Mutating a minibinder against an Undibacterium substrate-binding protein

The target was a transporter substrate-binding domain-containing protein from Undibacterium. Its site combined loops, strands and helices, with hydrophobic patches set among charged side chains. The binder was a 93-residue miniprotein. All complexes described here were modelled, and the binding outcomes are predictions drawn from them, not measurements.

Target sequence: MWKWFVPRALILCALNACWQASHATEPLKLLYETREPFVFKNPQGKVTGVLAETVARAFTKANIRFEWVETPFKRQLSVVERNDQISCALGLFKNSERGRYAKFSEAIFHDQDRPSIMLAHRDFQLPPSLDLLQALSQSGGRLLKKETASYGQTIDDAIAKSKVQIVTTTAESRNMAKMIVARRADFIFVSVEEAQRLIKTTPNGEQLYIYTPSGMPQVQDRYLMCSQRVSDEVLKRFNQAISF

Starting binder: SFNVDGYPSFEDLSEEEKEENMKEKARKAKRVMKYALKSKKISDEQKKKIKDQYNKFKKSGKKKDLDDLRWLLYKAFKDAGLISIMVKLWNKD

This is the structural model for those sequences.
């Protein structure tokens, strides 16, 4: 019974070289889900878009190897929180909860034209002149909220502090407005322009009204949200290379 | 809407939701295209490609033809230095 013995030292050297090459050259996993015009594949299959190009340019200038990994949004959050790999999620908002487990780049996008308001059912009458926390704390109020997504630090922190009842959904704004008309929840956060369109275009949309509490955010910067395995030095080099 | 940082995955949408998603994308693409066709900063060659691709999408109704139109719009606005305007038009509701 003849078996050719490959020396265990040669097998270990080959495995060790493959392991060292993987660790030495393993690119940062840049997690994304298609969202035009921020990040999407062109007809040739290349990942492009406003965020994608800004980030790719910065990584390239900083000599940080990376690869695009198409990943459903909820999984992106899980991958970063678990910290099992060197990864960043593309174009996320900061909030206090995320800040406890993740590292953030400097801003990779400045969105300065998107004030949010509350679009509410008329049967849920908010007293006049409330601030955001007071509006969210009104008795019996039910926020219809997109699952797992952030509305930015100010809104997210107010939601958490208010302990408002939350109804989650995977629906887009048009179906969310229908859910408010149907009294499945009482209000949503949308832009003022989108709220005006939803009132006009939703069946029975006249049953909706706009409420603008004080303390609503005007600016929504977007960031890389990185696992703890991404070194502070890598983030520093990336931050120094950001250009718009 | 851009007031949140994530959306449900397209694959998780119902078939009705997928159809409405495509109609919404087409509506936004048409708005961006109307701006592009009036812009002095976008070349006549790119305007022709955009118009031809829009007509192709109108005939086919195929997602791929809409995606190709959206790419031509992105490229035209990028080449003209108009990406910030495109983002505003895309998000305007």
């Amino acid at each position: 019974m003849w078996k050719w013995f490959v020396p265990r030292a040669l097998i270990l050297c080959a495995l060790n070289a493959c392991w060292q090459a993987s660790h030495a050259t393993e690119p940062l996993k840049l997690l994304y889900e298609t969202r035009e015009p921020f990040v999407f594949k062109n007809p040739q299959g290349k990942v492009t878009g406003v965020l994608a190009e800004t980030v790719a340019r910065a990584f390239t200038k900083a000599n940080i190897r990376f690869e695009w990994v198409e990943t459903p949004f909820k999984r992106q959050l899980s991958v970063v929180e678990r910290n099992d790999q060197i990864s960043c999620a593309l174009g996320l908002f900061k909030n206090s909860e995320r800040g406890r487990y993740a590292k953030f780049s400097e801003a990779i996008f400045h969105d300065q034209d998107r004030p949010s308001i509350m679009l509410a059912h008329r049967d849920f009458q908010l007293p006049p002149s409330l601030d955001l926390l007071q509006a969210l704390s009104q008795s019996g109020g039910r926020l219809l909220k997109k699952e797992t997504a952030s509305y930015g630090q100010t809104i997210d922190d107010a939601i958490a502090k208010s302990k408002v009842q939350i109804v989650t959904t995977t629906a887009e704004s048009r179906n969310m407005a229908k859910m408010i008309v149907a009294r499945r929840a009482d209000f949503i956060f949308v832009s003022v322009e989108e709220a005006q369109r939803l009132i006009k275009t939703t069946p029975n949309g006249e049953q909706l009204y706009i409420y603008t509490p004080s303390g609503m955010p005007q600016v929504q910067d977007r960031y890389l949200m990185c696992s703890q395995r991404v070194s502070d030095e890598v983030l520093k080099r990336f931050n120094q290379a950001i250009s718009f | 809407s851009f007031n949140v940082d994530g959306y449900p995955s397209f694959e998780d949408l119902s078939e009705e939701e997928k159809e409405e998603n495509m109609k919404e994308k087409a509506r936004k693409a048409k708005r961006v295209m109307k701006y592009a066709l009036k812009s002095k900063k976008i070349s006549d060659e790119q305007k022709k490609k955009i118009k031809d691709q829009y007509n192709k999408f109108k005939k086919s109704g195929k997602k791929k033809d809409l995606d190709d139109l959206r790419w031509l719009l992105y490229k035209a606005f990028k080449d003209a230095g108009l990406i910030s305007i495109m983002v505003k038009l895309w998000n305007k509701d």

The binder's N-terminal loop placed V4 against target A149 and Y151, and D5 against target F93, R98 and S150. From helix 3, W71 and Y74 covered the area around target F40, while helix 4 lay over target P37, F38 and V50. Each round mutated the current lead, initially this starting design.

Round 1. S1Q, at the binder's N-terminus, left predicted binding about the same and was not kept. Serine only grazed target R35, K146, S173 and E194, and glutamine stayed similarly peripheral, brushing R35 and S173.

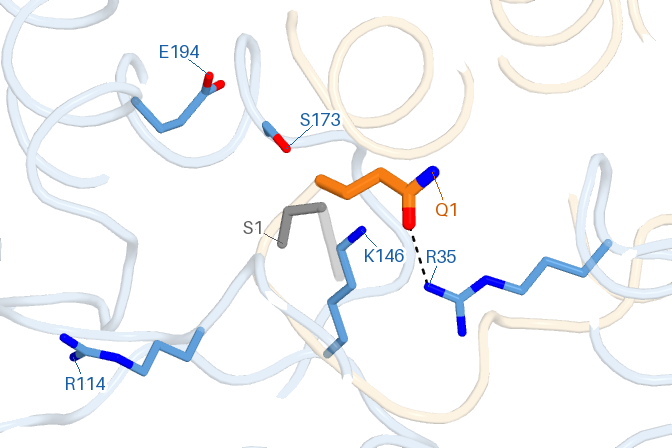
S1Q near target R35, K146, S173 and E194, with the old side chain gray, the new one orange and target residues blue. Here and below, any dashes link polar atoms that lie close in one sampled model; a bond that most other predictions lack is treated as absent in the text.

Round 2. V4R+Y74F was predicted to impair binding and was dropped. Valine had packed against target A149 and Y151, with backbone hydrogen bonds to R35 and R222. Arginine instead formed a salt bridge with target E172, but sat near the positive R35 and K146. In helix 3, phenylalanine still touched target P37, F40 and G49 but, lacking the hydroxyl, lost the hydrogen bonds to E53 and the backbone of G49 and V50. Either mutation could have been responsible.

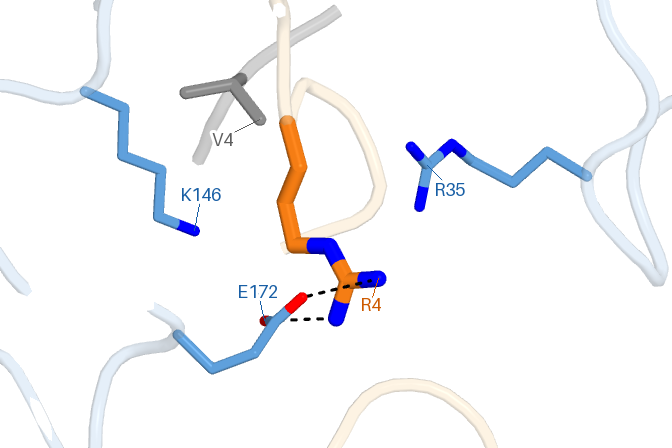
V4R with target R35, K146 and E172, the old binder laid onto the new pose.

Round 3. E17H, in helix 1, was computed to be unfavorable and was discarded. Glutamate had only skimmed target A171 and N175, whereas histidine lay against target R35 in a different binding pose. The local contacts alone did not explain the setback.

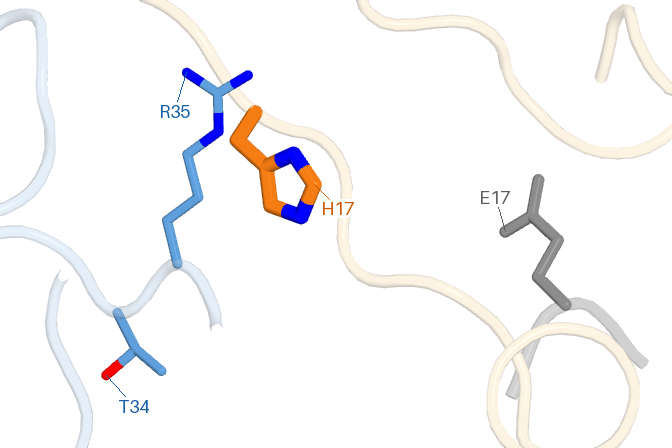
E17H with target T34 and R35, the old binder superimposed on the new pose.

Round 4. With D5G, the modelled interaction got weaker, so aspartate stayed. It had nestled among target F73, L92, F93 and S150, hydrogen-bonding to the backbone of the last two and forming a salt bridge with R98. Glycine held no steady contact, the pose shifted, and binder V4 and Y7 lost their packing too. This suggested that the short carboxylate anchored the surrounding loop.

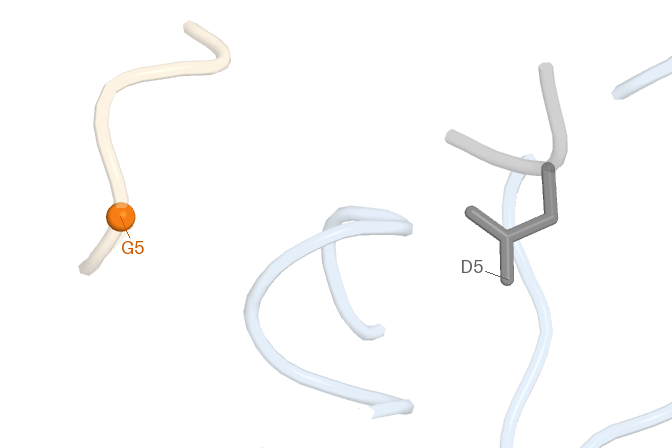
D5G with the old binder laid onto the new pose and no target residue close enough to draw.

Round 5. V4M+P8L, both in the N-terminal loop, was predicted to impair binding and was not retained. Methionine kept the packing against target A149 and Y151 and added K146 and S150, but the backbone hydrogen bonds to R35 and R222 disappeared. Leucine touched target T170 just as proline had. The lost bonds or the loss of proline's rigidity may have outweighed the extra packing.

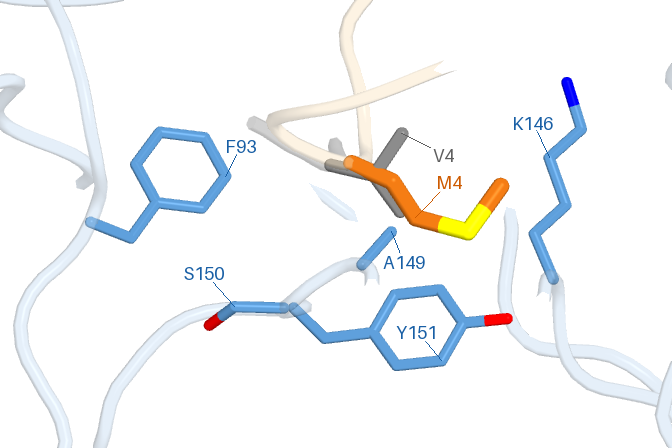
V4M among target F93, K146, A149, S150 and Y151.

Round 6. D79K, in helix 3, was computed to be neutral, leaving the current lead in place. Neither side chain made a lasting contact with the target, which probably explains why the charge reversal was tolerated.

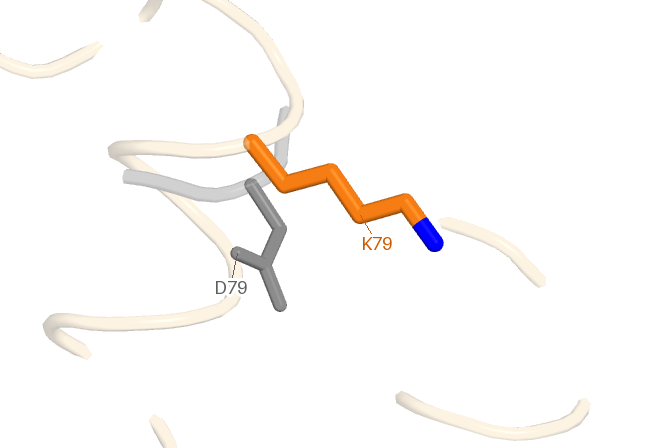
D79K, with no target residue near enough to be shown.

Round 7. F2K+D5I made the modelled interaction much weaker and was rejected. Lysine lost phenylalanine's light touch on target R35, and isoleucine reproduced none of aspartate's network around target F93, R98 and S150. As with D5G, the pose shifted and binder V4 and Y7 lost their packing. Hydrophobic bulk apparently could not replace the carboxylate, although F2K may have added to the damage.

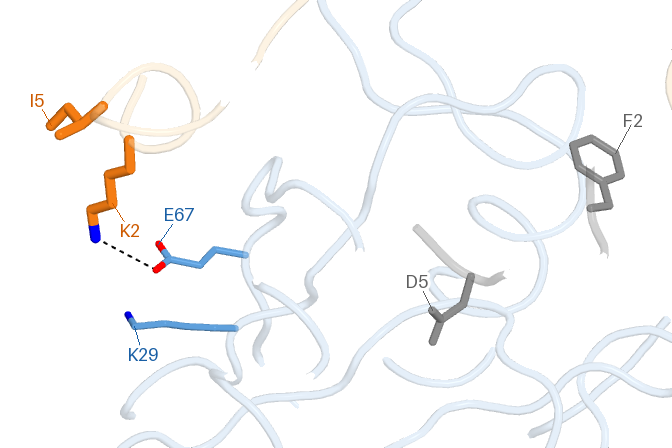
F2K+D5I with target K29 and E67, the old binder overlaid on the new pose.

Round 8. S9R+E20K was computed to be unfavorable and was set aside. In the loop, arginine traded serine's hydrogen bond to target E33 for packing against E33 and P72. In helix 1, lysine replaced a glutamate without steady contacts and brought positive charge near target R174, which lost its salt bridge to binder E24. Repulsion was a plausible contributor, and new contacts from binder D93 to target S191 and E193 evidently did not compensate.

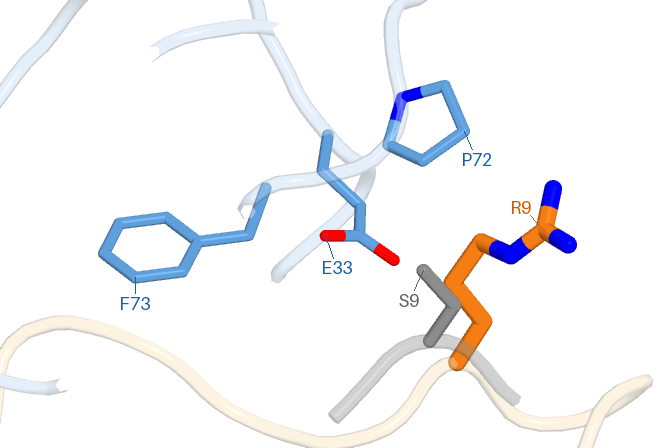
S9R beside target E33, P72 and F73.

Round 9. F2W+N91L was predicted to improve binding and became the current lead. Where phenylalanine had merely grazed target R35, tryptophan packed against R35, F38, F109 and R222, hydrogen-bonded to D111 and made a backbone hydrogen bond to R222. An indole suits such surroundings, offering a broad face to aromatics and arginines and an NH to a carboxylate. In helix 4, asparagine had made no steady contact, but leucine packed against target F38 and R114, with a backbone hydrogen bond to the latter. Binder S1 and N3 also gained hydrogen bonds to target E194 and S116, respectively. Neither mutation was tested alone, so the credit could not be divided.

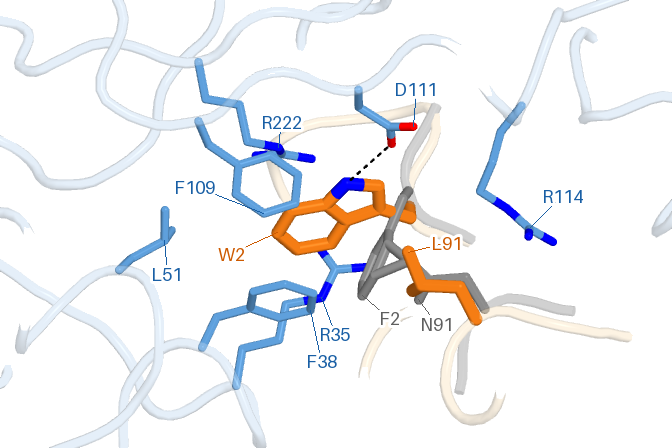
F2W+N91L with target R35, F38, F109, D111, R114 and R222.

Round 10. W2Q+W90P weakened the modelled interaction, and both tryptophans were retained. Glutamine gave up the contacts around target F38, F109 and D111 and touched E194 instead. Proline lost the packing against target P37 and the hydrogen bond to the E36 backbone, and may also have distorted helix 4. The pose shifted, with binder N3 moving from target S116 to D113, R114 and P115.

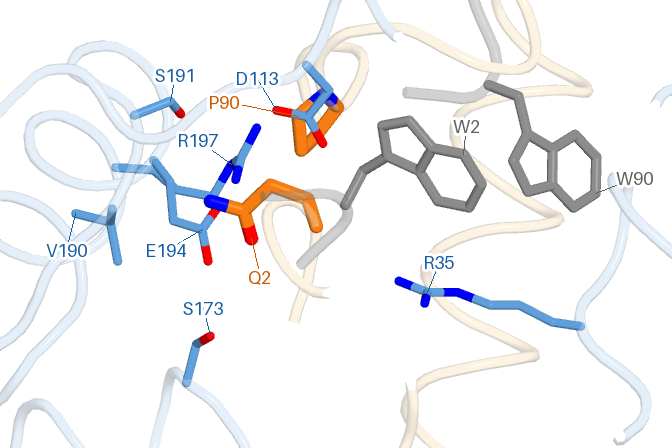
W2Q+W90P with target R35, D113, S191 and E194, the old binder laid onto the new pose.

Round 11. R27K+K92M had no clear effect on predicted binding and was not carried forward. In helix 1, lysine removed both arginine's packing against target R197 and the close approach of like charges, effects that may have cancelled. Near the C-terminus, methionine only brushed target R114 and E193, as its predecessor had.

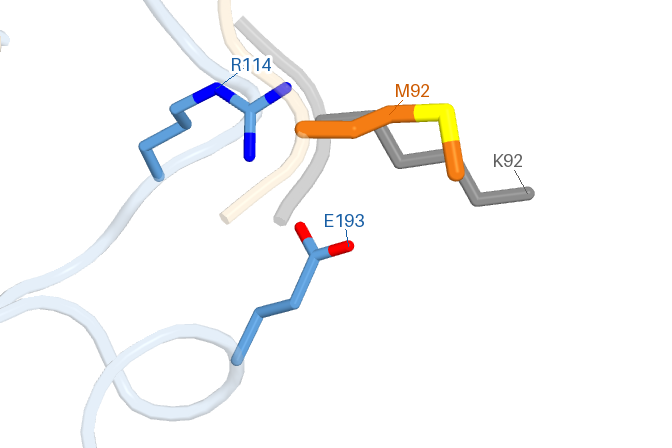
K92M near target R114 and E193.

Round 12. S9Y+Y74L was computed to be strongly unfavorable and was abandoned. The complex could not be modelled reliably, so the new contacts were unknown. Beforehand, S9 had scarcely reached target E33, while Y74 had packed against target P37, F40 and G49 and hydrogen-bonded to G49 and E53. That made Y74L the likelier cause, without clearing S9Y.

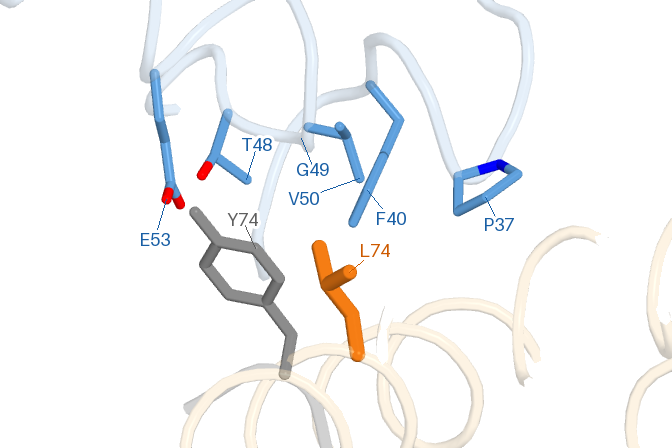
Y74L with target P37, F40, G49, V50 and E53.

Round 13. With R70M, in helix 3, the modelled interaction got stronger, and this variant became the current lead. Methionine kept arginine's packing against target E36 but gave up the salt bridge. Binder K25 formed one with E36 instead, and binder Y74 gained packing against target V50. The benefit may have come from this rearrangement, which left the glutamate with a charged partner.

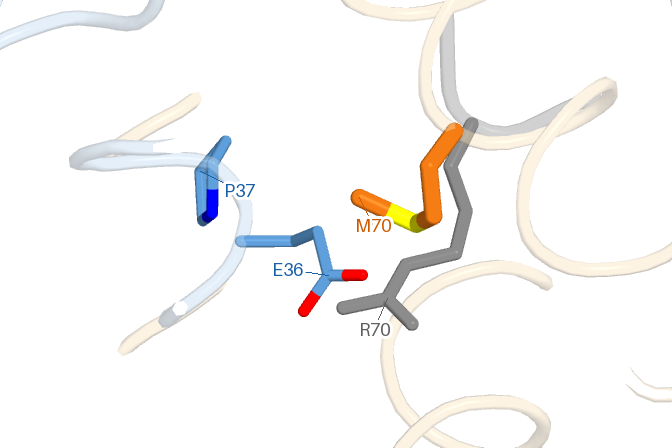
R70M beside target E36 and P37.

Round 14. Y7T left the modelled interaction essentially unchanged and was not adopted. Both side chains rested against target R35, so this loop position did not seem to need an aromatic ring.

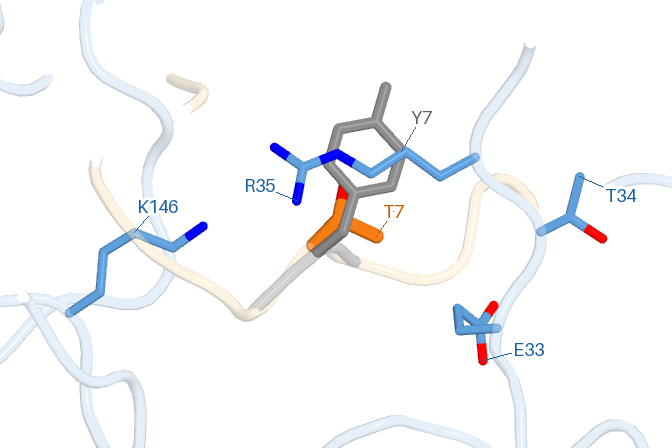
Y7T with target E33, T34, R35 and K146.

Round 15. Y74Q was predicted to impair binding severely and was not kept. Glutamine still touched target F40 and G49, but lost tyrosine's packing against V50 and E53 and its hydrogen bonds to E53 and the G49 backbone. Farther away, binder N3 and L91 lost their hydrogen bonds to target S116 and R114, respectively. Polarity alone seemed insufficient, perhaps because tyrosine's rigid ring both filled the space and positioned its hydroxyl.

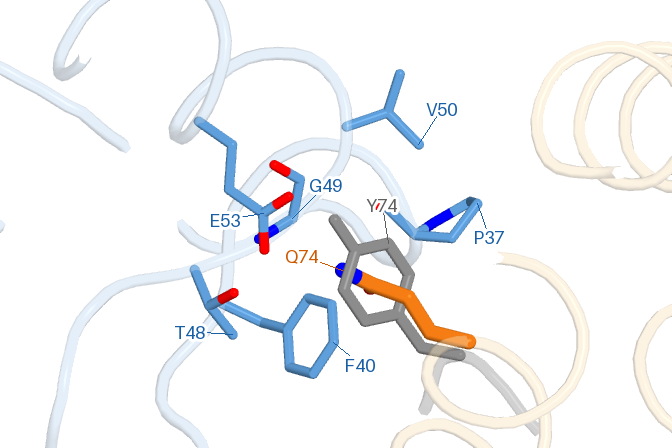
Y74Q with target P37, F40, G49, V50 and E53.

The best design overall came from round 13 and carried F2W+R70M+N91L. Its predicted binding was far better than that of the start, and its interface was modelled with confidence.

Final binder: SWNVDGYPSFEDLSEEEKEENMKEKARKAKRVMKYALKSKKISDEQKKKIKDQYNKFKKSGKKKDLDDLMWLLYKAFKDAGLISIMVKLWLKD

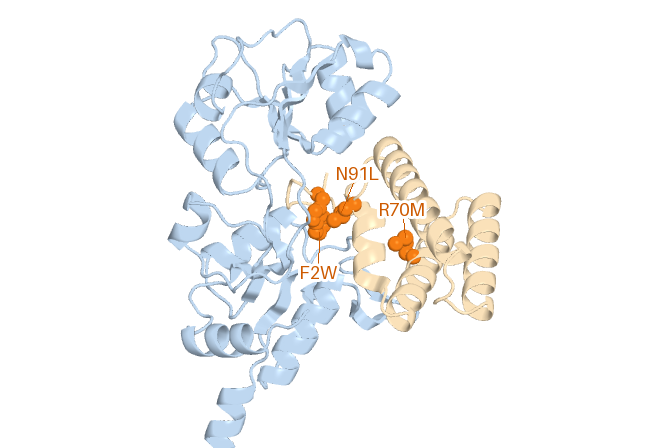
The whole final complex, with the target pale blue, the binder pale orange and side chains that differ from the start as orange spheres.

For this target, the predictions favored a binder held by both its N-terminal loop and helices 3 and 4. The clearest preferences, each backed by a single mutation, were aspartate at binder position 5 for target R98 and the nearby backbone, tyrosine at 74 for target F40, G49 and E53, and methionine over arginine at 70 beside target E36. Paired mutations supported tryptophan at 2 with leucine at 91 around target F38 and, less directly, keeping the compact valine at 4 and tryptophan at 90. Positions 1, 7, 27, 79 and 92 tolerated the substitutions tried.

The predictions argued against stripping the hydrogen-bonding groups from binder D5 or Y74, or putting histidine at 17. More tentatively, they disfavored proline at 90 and added positive charge next to target R35, K146 or R174.